A phenylalanine on one of the target's helices lay in the middle of the site, within reach of both helices of the starting 63-residue minibinder. The target was a fungal-type protein kinase domain-containing protein from the OSLEUM clade. All structures and binding effects described here were computed rather than measured.

Target sequence: MFMAIGALLGEPHSFMHDLESFFWVLFWICIHYDGLDDQGKVKRRSVRKYEKWNYADVEELADLKKGLIVEENGFDKTIAGFAPGCKSLIACVQELRKYIFPNGKRWLGENKELYSQVKAVLDKASRSM

Starting binder: NSFSEADRKKYDEKLKEIREGIREIKKEVRDGDFNLKDIFEKMIKTTDIYAEAQEMLEEAEEQ

Co-folded model of the target and the binder:
């Protein structure tokens, strides 16, 4: 469920895939968890639409992920469904999408600047917590 | 590139740390037993280790 689109399609492993998987992890958190309890643990919620991502084959999951990030307006509607307790993560996930999927597309080659761009977004979000 | 054997080993150890860090993050989130700030700190640490590895590679190219 957290695997990068290129990895699902059988591309050789790359750090680009690792950075992309951070985006899918944070997206998954924003969909399936609703804030924190008194001890800082997440409160789970179920979203039937995304439960299928656990069982989709690799080709189907890659297509679902491409469709999710291809258009900014469609992605914006998706994040409107994020749990209220994940408000600070919405901005983080939106920013990550812009760097990881420029114009709604995967990087075709290595981008050695991507790790610093991703780190800056993560640092900003972490400091806002 | 022109890595010495010692530098190659050190570089490979950083790659291993990166993979282990990513695996830990995914496991904790999949299991639903995680602290959000801790997840961010682990992601940031992992990107820092990658930056260190990239610096080593660039320094080797100057040799």
């Amino acid at each position: 469920m957290f695997m990068a689109i290129g990895a699902l399609l059988g591309e050789p492993h790359s750090f680009m895939h690792d950075l992309e998987s951070f985006f899918w992890v944070l997206f998954w958190i924003c969909i399936h968890y609703d804030g924190l309890d008194d001890q800082g643990k997440v409160k789970r919620r179920s979203v039937r639409k995304y439960e299928k991502w656990n069982y989709a084959d690799v080709e189907e999951l890659a297509d679902l992920k491409k469709g999710l990030i291809v258009e900014e307006n469609g992605f914006d509607k998706t994040i409107a469904g994020f749990a209220p307790g994940c408000k600070s993560l919405i901005a983080c996930v939106q920013e990550l999408r812009k760097y990881i999927f420029p114009n709604g597309k995967r990087w075709l080659g290595e981008n050695k600047e991507l790790y610093s761009q991703v780190k800056a977004v993560l640092d900003k979000a972490s400091r806002s917590m | 590139n022109s890595f010495s054997e010692a530098d190659r080993k050190k570089y490979d150890e950083k790659l291993k740390e990166i993979r282990e860090g990513i695996r830990e993050i995914k496991k904790e989130v999949r299991d639903g037993d995680f602290n959000l700030k801790d997840i961010f700190e682990k992601m940031i640490k992992t990107t820092d280790i990658y930056a260190e590895a990239q610096e080593m590679l660039e320094e080797a190219e100057e040799q």

That phenylalanine, F22, met binder I22 from the first helix and M43, T46 and T47 from the second. The binder's connecting loop set F34 against target I29, Y33 and V42. Each round mutated the incumbent, the best design up to that point.

Round 1 put K26→H on the binder, and predicted binding was flat against the starting design. Histidine rested on target F2 from the first helix, as lysine had, suggesting that this contact did not need a full positive charge. The mutation was not kept.

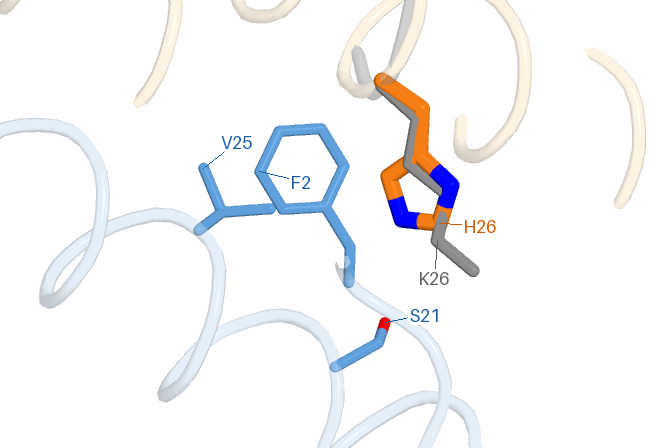
K26→H beside target F2, S21 and V25, with the old side chain gray, the new one orange and target residues blue. Throughout, dashed lines are the polar contacts of just the one model drawn; the description keeps to bonds found in a majority of the models.

With T47→V in round 2, modelled binding appeared unaffected, and threonine stayed. Replacing a hydroxyl with a methyl moved this second-helix contact from target F22 to Y115, apparently an even trade of aromatic partners.

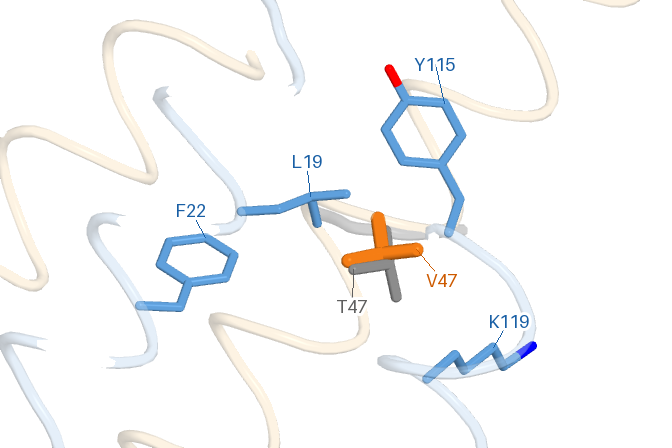
T47→V among target L19, F22, Y115 and K119.

For predicted binding, I22→L in round 3 was neutral. Both isomers lay against target D18 and F22, and a new hydrogen bond from the binder's G32 backbone to target Y33 did not displace the incumbent.

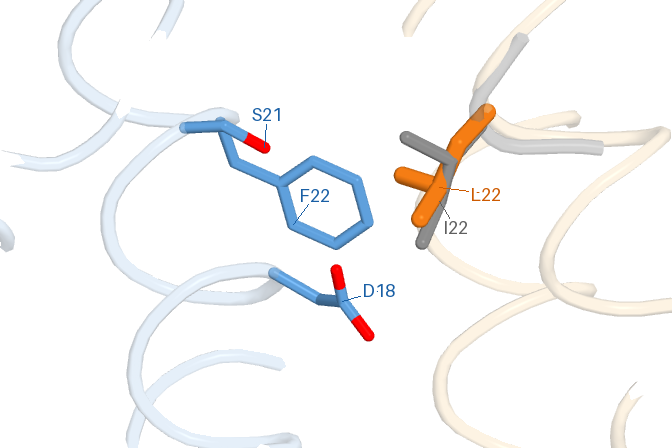
I22→L near target D18, S21 and F22.

Round 4 made F34→L + L36→H + I44→L, and computed binding fell below the incumbent's. Loop residue L34 reached additionally to target H32 and R44, while L44 in the second helix lost target K119. At the start of that helix, H36 gave up target I29 and M129 and gained Y33. A polar ring may have suited this greasy patch poorly, but its effect was not isolated.

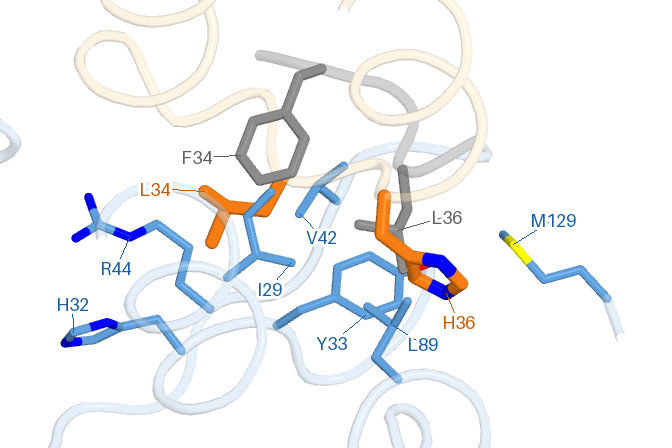
F34→L + L36→H near target I29, Y33, V42, L89 and M129, with the old binder laid onto the new pose.

In the presence of R30→H, in round 5, predicted binding appeared unchanged. Arginine in the first helix had only grazed target M1, F2 and Y33. Histidine settled against F2, but the closer contact brought no evident advantage and was not retained.

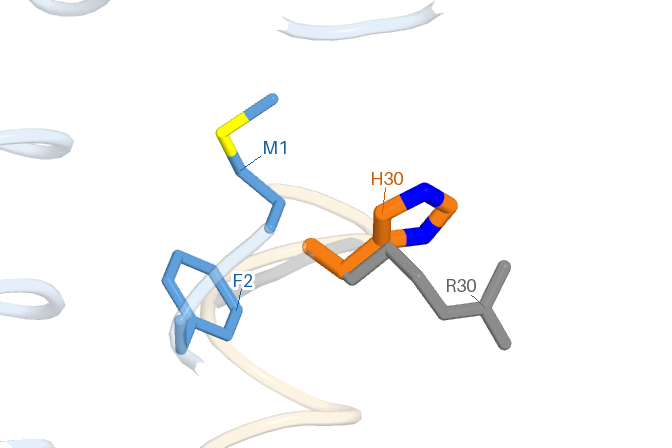
R30→H beside target M1 and F2.

In round 6, F34→M + F40→D + Y50→L was severely detrimental to predicted binding. The binder could not be placed reliably, so its new contacts were unknown. Its second-helix F40 had occupied a largely nonpolar pocket including target L26, L89, C92, L122 and M129. Burying a carboxylate there was a plausible cause, although the other mutations also removed aromatic rings from the interface.

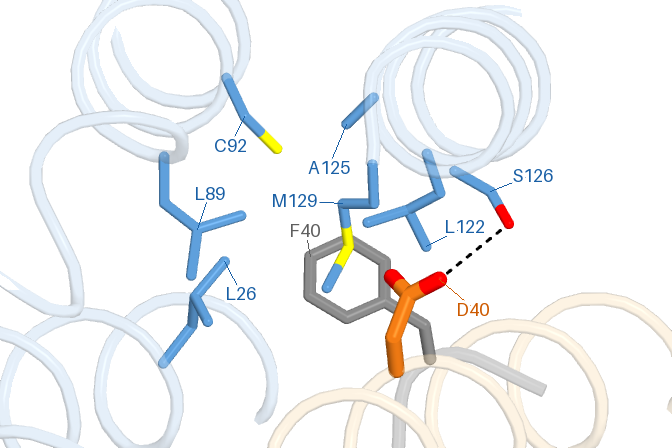
F40→D with target L26, L89, C92, L122, A125, S126 and M129.

Round 7 introduced F34→Y + I44→V + D48→N, leaving computed binding level and the incumbent in place. Binder Y34 and V44 kept their predecessors' partners. N48, in the second helix, still touched target K119 but lost the salt bridge, which seemed dispensable in this combination.

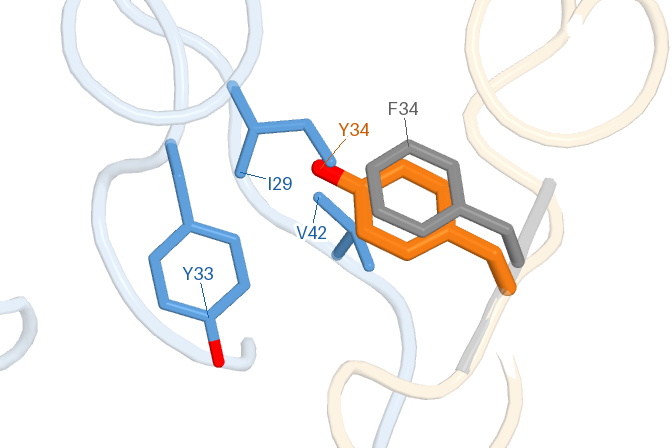
F34→Y against target I29, Y33 and V42.

With I18→H + M43→F + Y50→L in round 8, modelled binding appeared diminished. First-helix H18 gained a hydrogen bond to target D18, and second-helix L50 touched target Y115 as well as F15. However, F43 traded target V25 and L26 for L19, and binder T46 lost target F22. A rigid ring may have fitted the centre less well than flexible methionine.

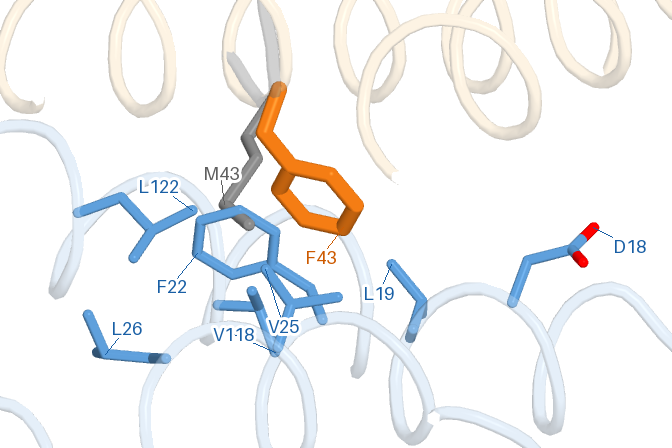
M43→F among target L19, F22, V25, L26 and L122.

As far as predicted binding went, round 9's G32→V + M43→F + Y50→V was detrimental. V32 leaned on target Y33 and V50 added target Y115, but F43 again lost target L26. The repetition cast suspicion on F43, though both rounds also changed binder position 50, and replacing glycine could have strained the loop.

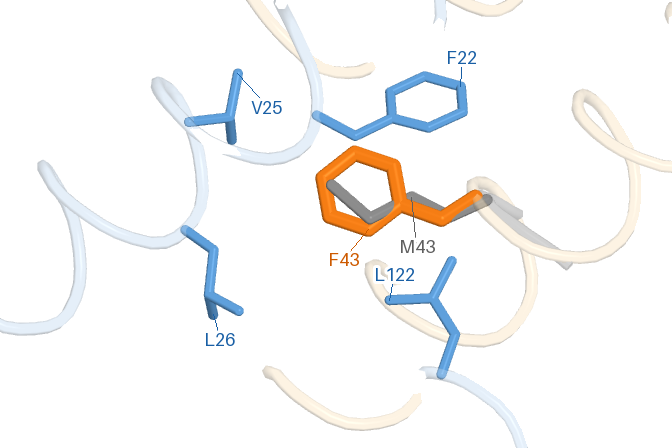
M43→F with target F22, V25, L26 and L122.

Round 10 put K26→H + L36→I + F40→L on the binder, and predicted binding rose. H26 stayed on target F2, and I36 added target Y33. The smaller L40 kept target L26, A125 and S126 while drawing back from the rest of the pocket, and binder G32 formed a backbone-to-backbone hydrogen bond with target V42. Since K26→H alone had been neutral, repacking at positions 36 and 40 was the likelier explanation, though neither was tested separately. All three mutations entered the new incumbent.

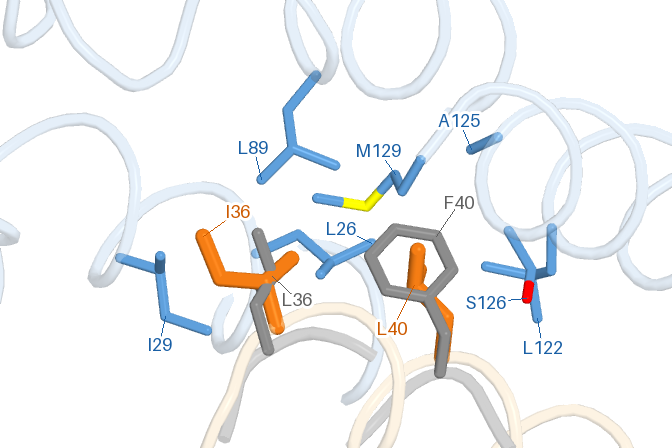
F40→L + L36→I among target L26, I29, L89, A125, S126 and M129.

With L57→I in round 11, computed binding appeared unaffected. Neither side chain, late in the second helix, made lasting contact with the target. The salt bridge from binder D33 to target K41 disappeared without evident cost, and leucine stayed.

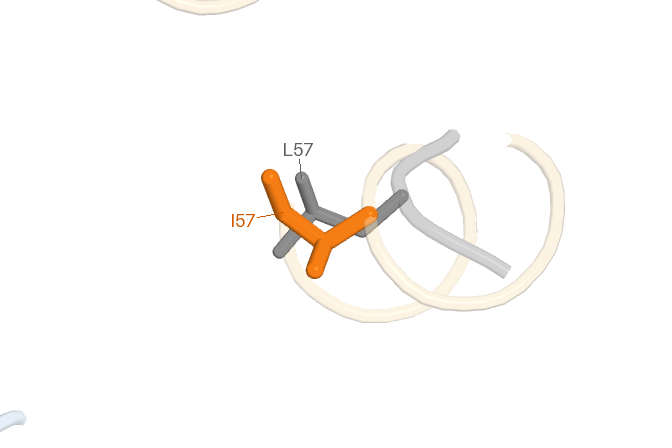
L57→I, with no target residue close enough to draw.

Round 12's E41→D was neutral for predicted binding and was not adopted. The shorter acid preserved the hydrogen bond from the second helix to target S126, so either length seemed adequate.

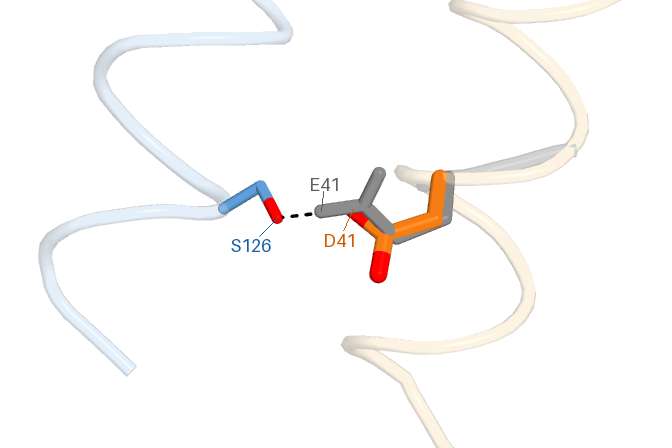
E41→D beside target S126.

Round 13 made E5→P, and modelled binding stayed level with the incumbent's. Neither residue steadily touched the target, and proline was probably tolerated because it sat near the start of the first helix. It was not carried forward.

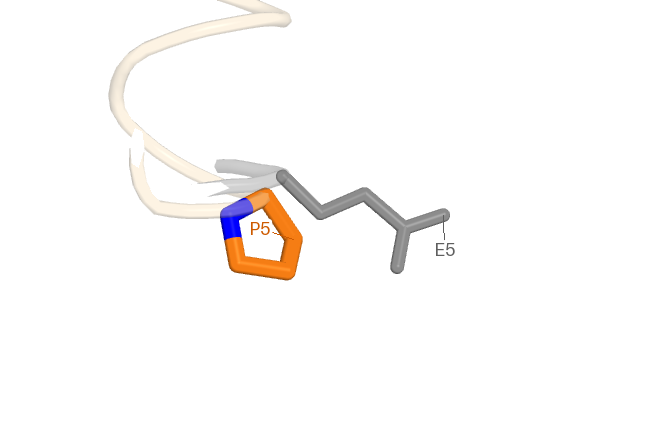
E5→P, with no target residue near enough to show.

In the presence of I18→F + I25→W + V29→I, in round 14, predicted binding appeared weaker. The larger first-helix side chains found new partners, F18 reaching target F15 and W25 reaching target F22. Meanwhile, binder I22 lost target F22, binder I29 lost target V25, and the loop lost its backbone bond to target V42 and salt bridge to K41. The combined bulk may have pushed existing contacts apart.

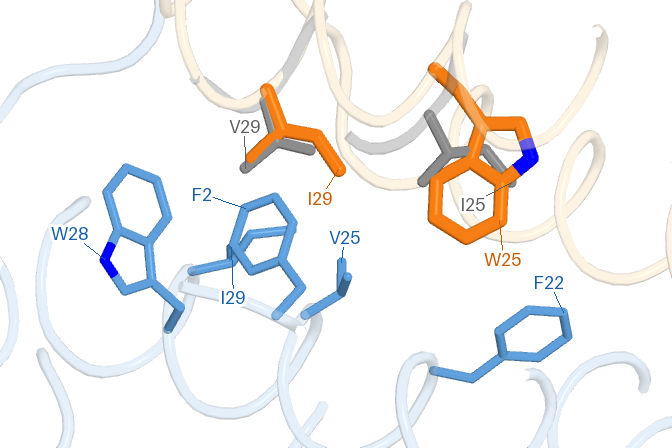
V29→I + I25→W near target F2, F22, V25, W28 and I29.

For predicted binding, Y50→D in round 15 was beneficial, and it joined the incumbent. Tyrosine had rested on target F15, whereas aspartate lay against target Y115 and hydrogen-bonded to it. Binder Q54 took up the contact with F15, and binder T47 reached target L19. These gains presumably outweighed the nearby like charge of target D18 and the loss of some contacts around the binder's loop.

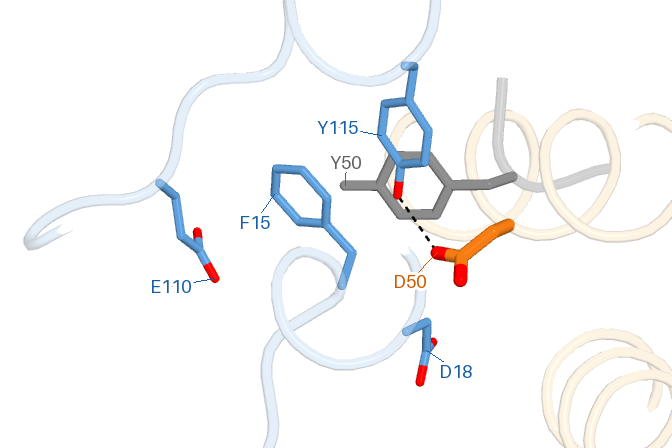
Y50→D among target F15, D18, E110 and Y115.

Round 16 put L40→I + E41→R + D50→Y on the binder, and computed binding dropped. I40 gained target L122 but lost L26, A125 and M129. Binder positions 37 and 41 both stopped hydrogen-bonding to target S126, and Y50 returned to target F15 without aspartate's hydrogen bonds to Y115. Undoing the previous gain probably contributed, so the cost of the other mutations remained uncertain.

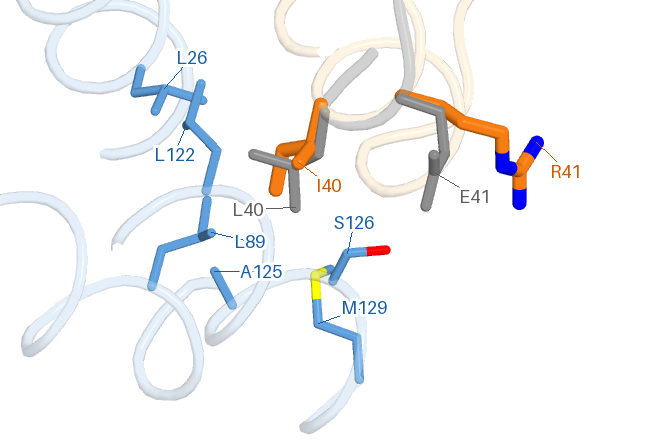
L40→I + E41→R near target L26, L122, A125, S126 and M129.

The best design overall came from round 15. It carried K26→H + L36→I + F40→L + Y50→D and was predicted to bind far better than the start, with a confidently modelled interface.

Final binder: NSFSEADRKKYDEKLKEIREGIREIHKEVRDGDFNIKDILEKMIKTTDIDAEAQEMLEEAEEQ

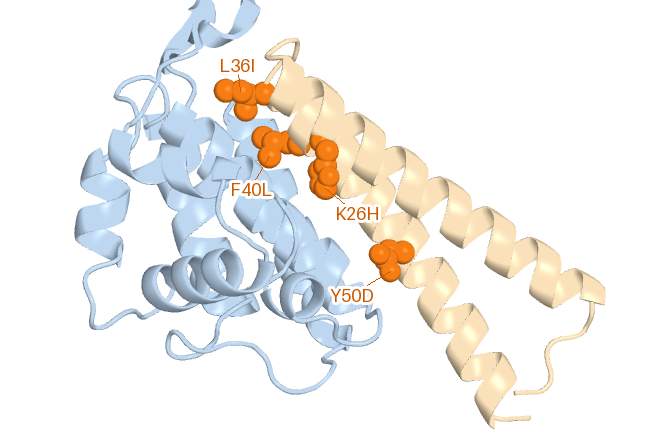
The final complex, with the target pale blue, the binder pale orange and side chains that differ from the start as orange spheres.

The predictions favored a nonpolar core of moderately sized side chains. Binder I22, I25, V29 and M43 covered the target helix bearing F22, V25, L26 and I29, while binder I36, L40 and I44 extended that surface toward target L89, L122 and M129. Either phenylalanine or tyrosine appeared acceptable at loop position 34.

Around that core, the favored design placed polar groups: binder K37 and E41 at target S126, D48 at target K119, and E58 at target K112. Aspartate at binder position 50, facing target Y115, had the clearest support, as the only mutation to improve predicted binding alone.

The predictions disfavored combinations containing aspartate or isoleucine at binder position 40, histidine at 36, phenylalanine at 43, or extra bulk across 18, 25 and 29. Each of those cautions came from several simultaneous mutations, so none established the cost of a single residue.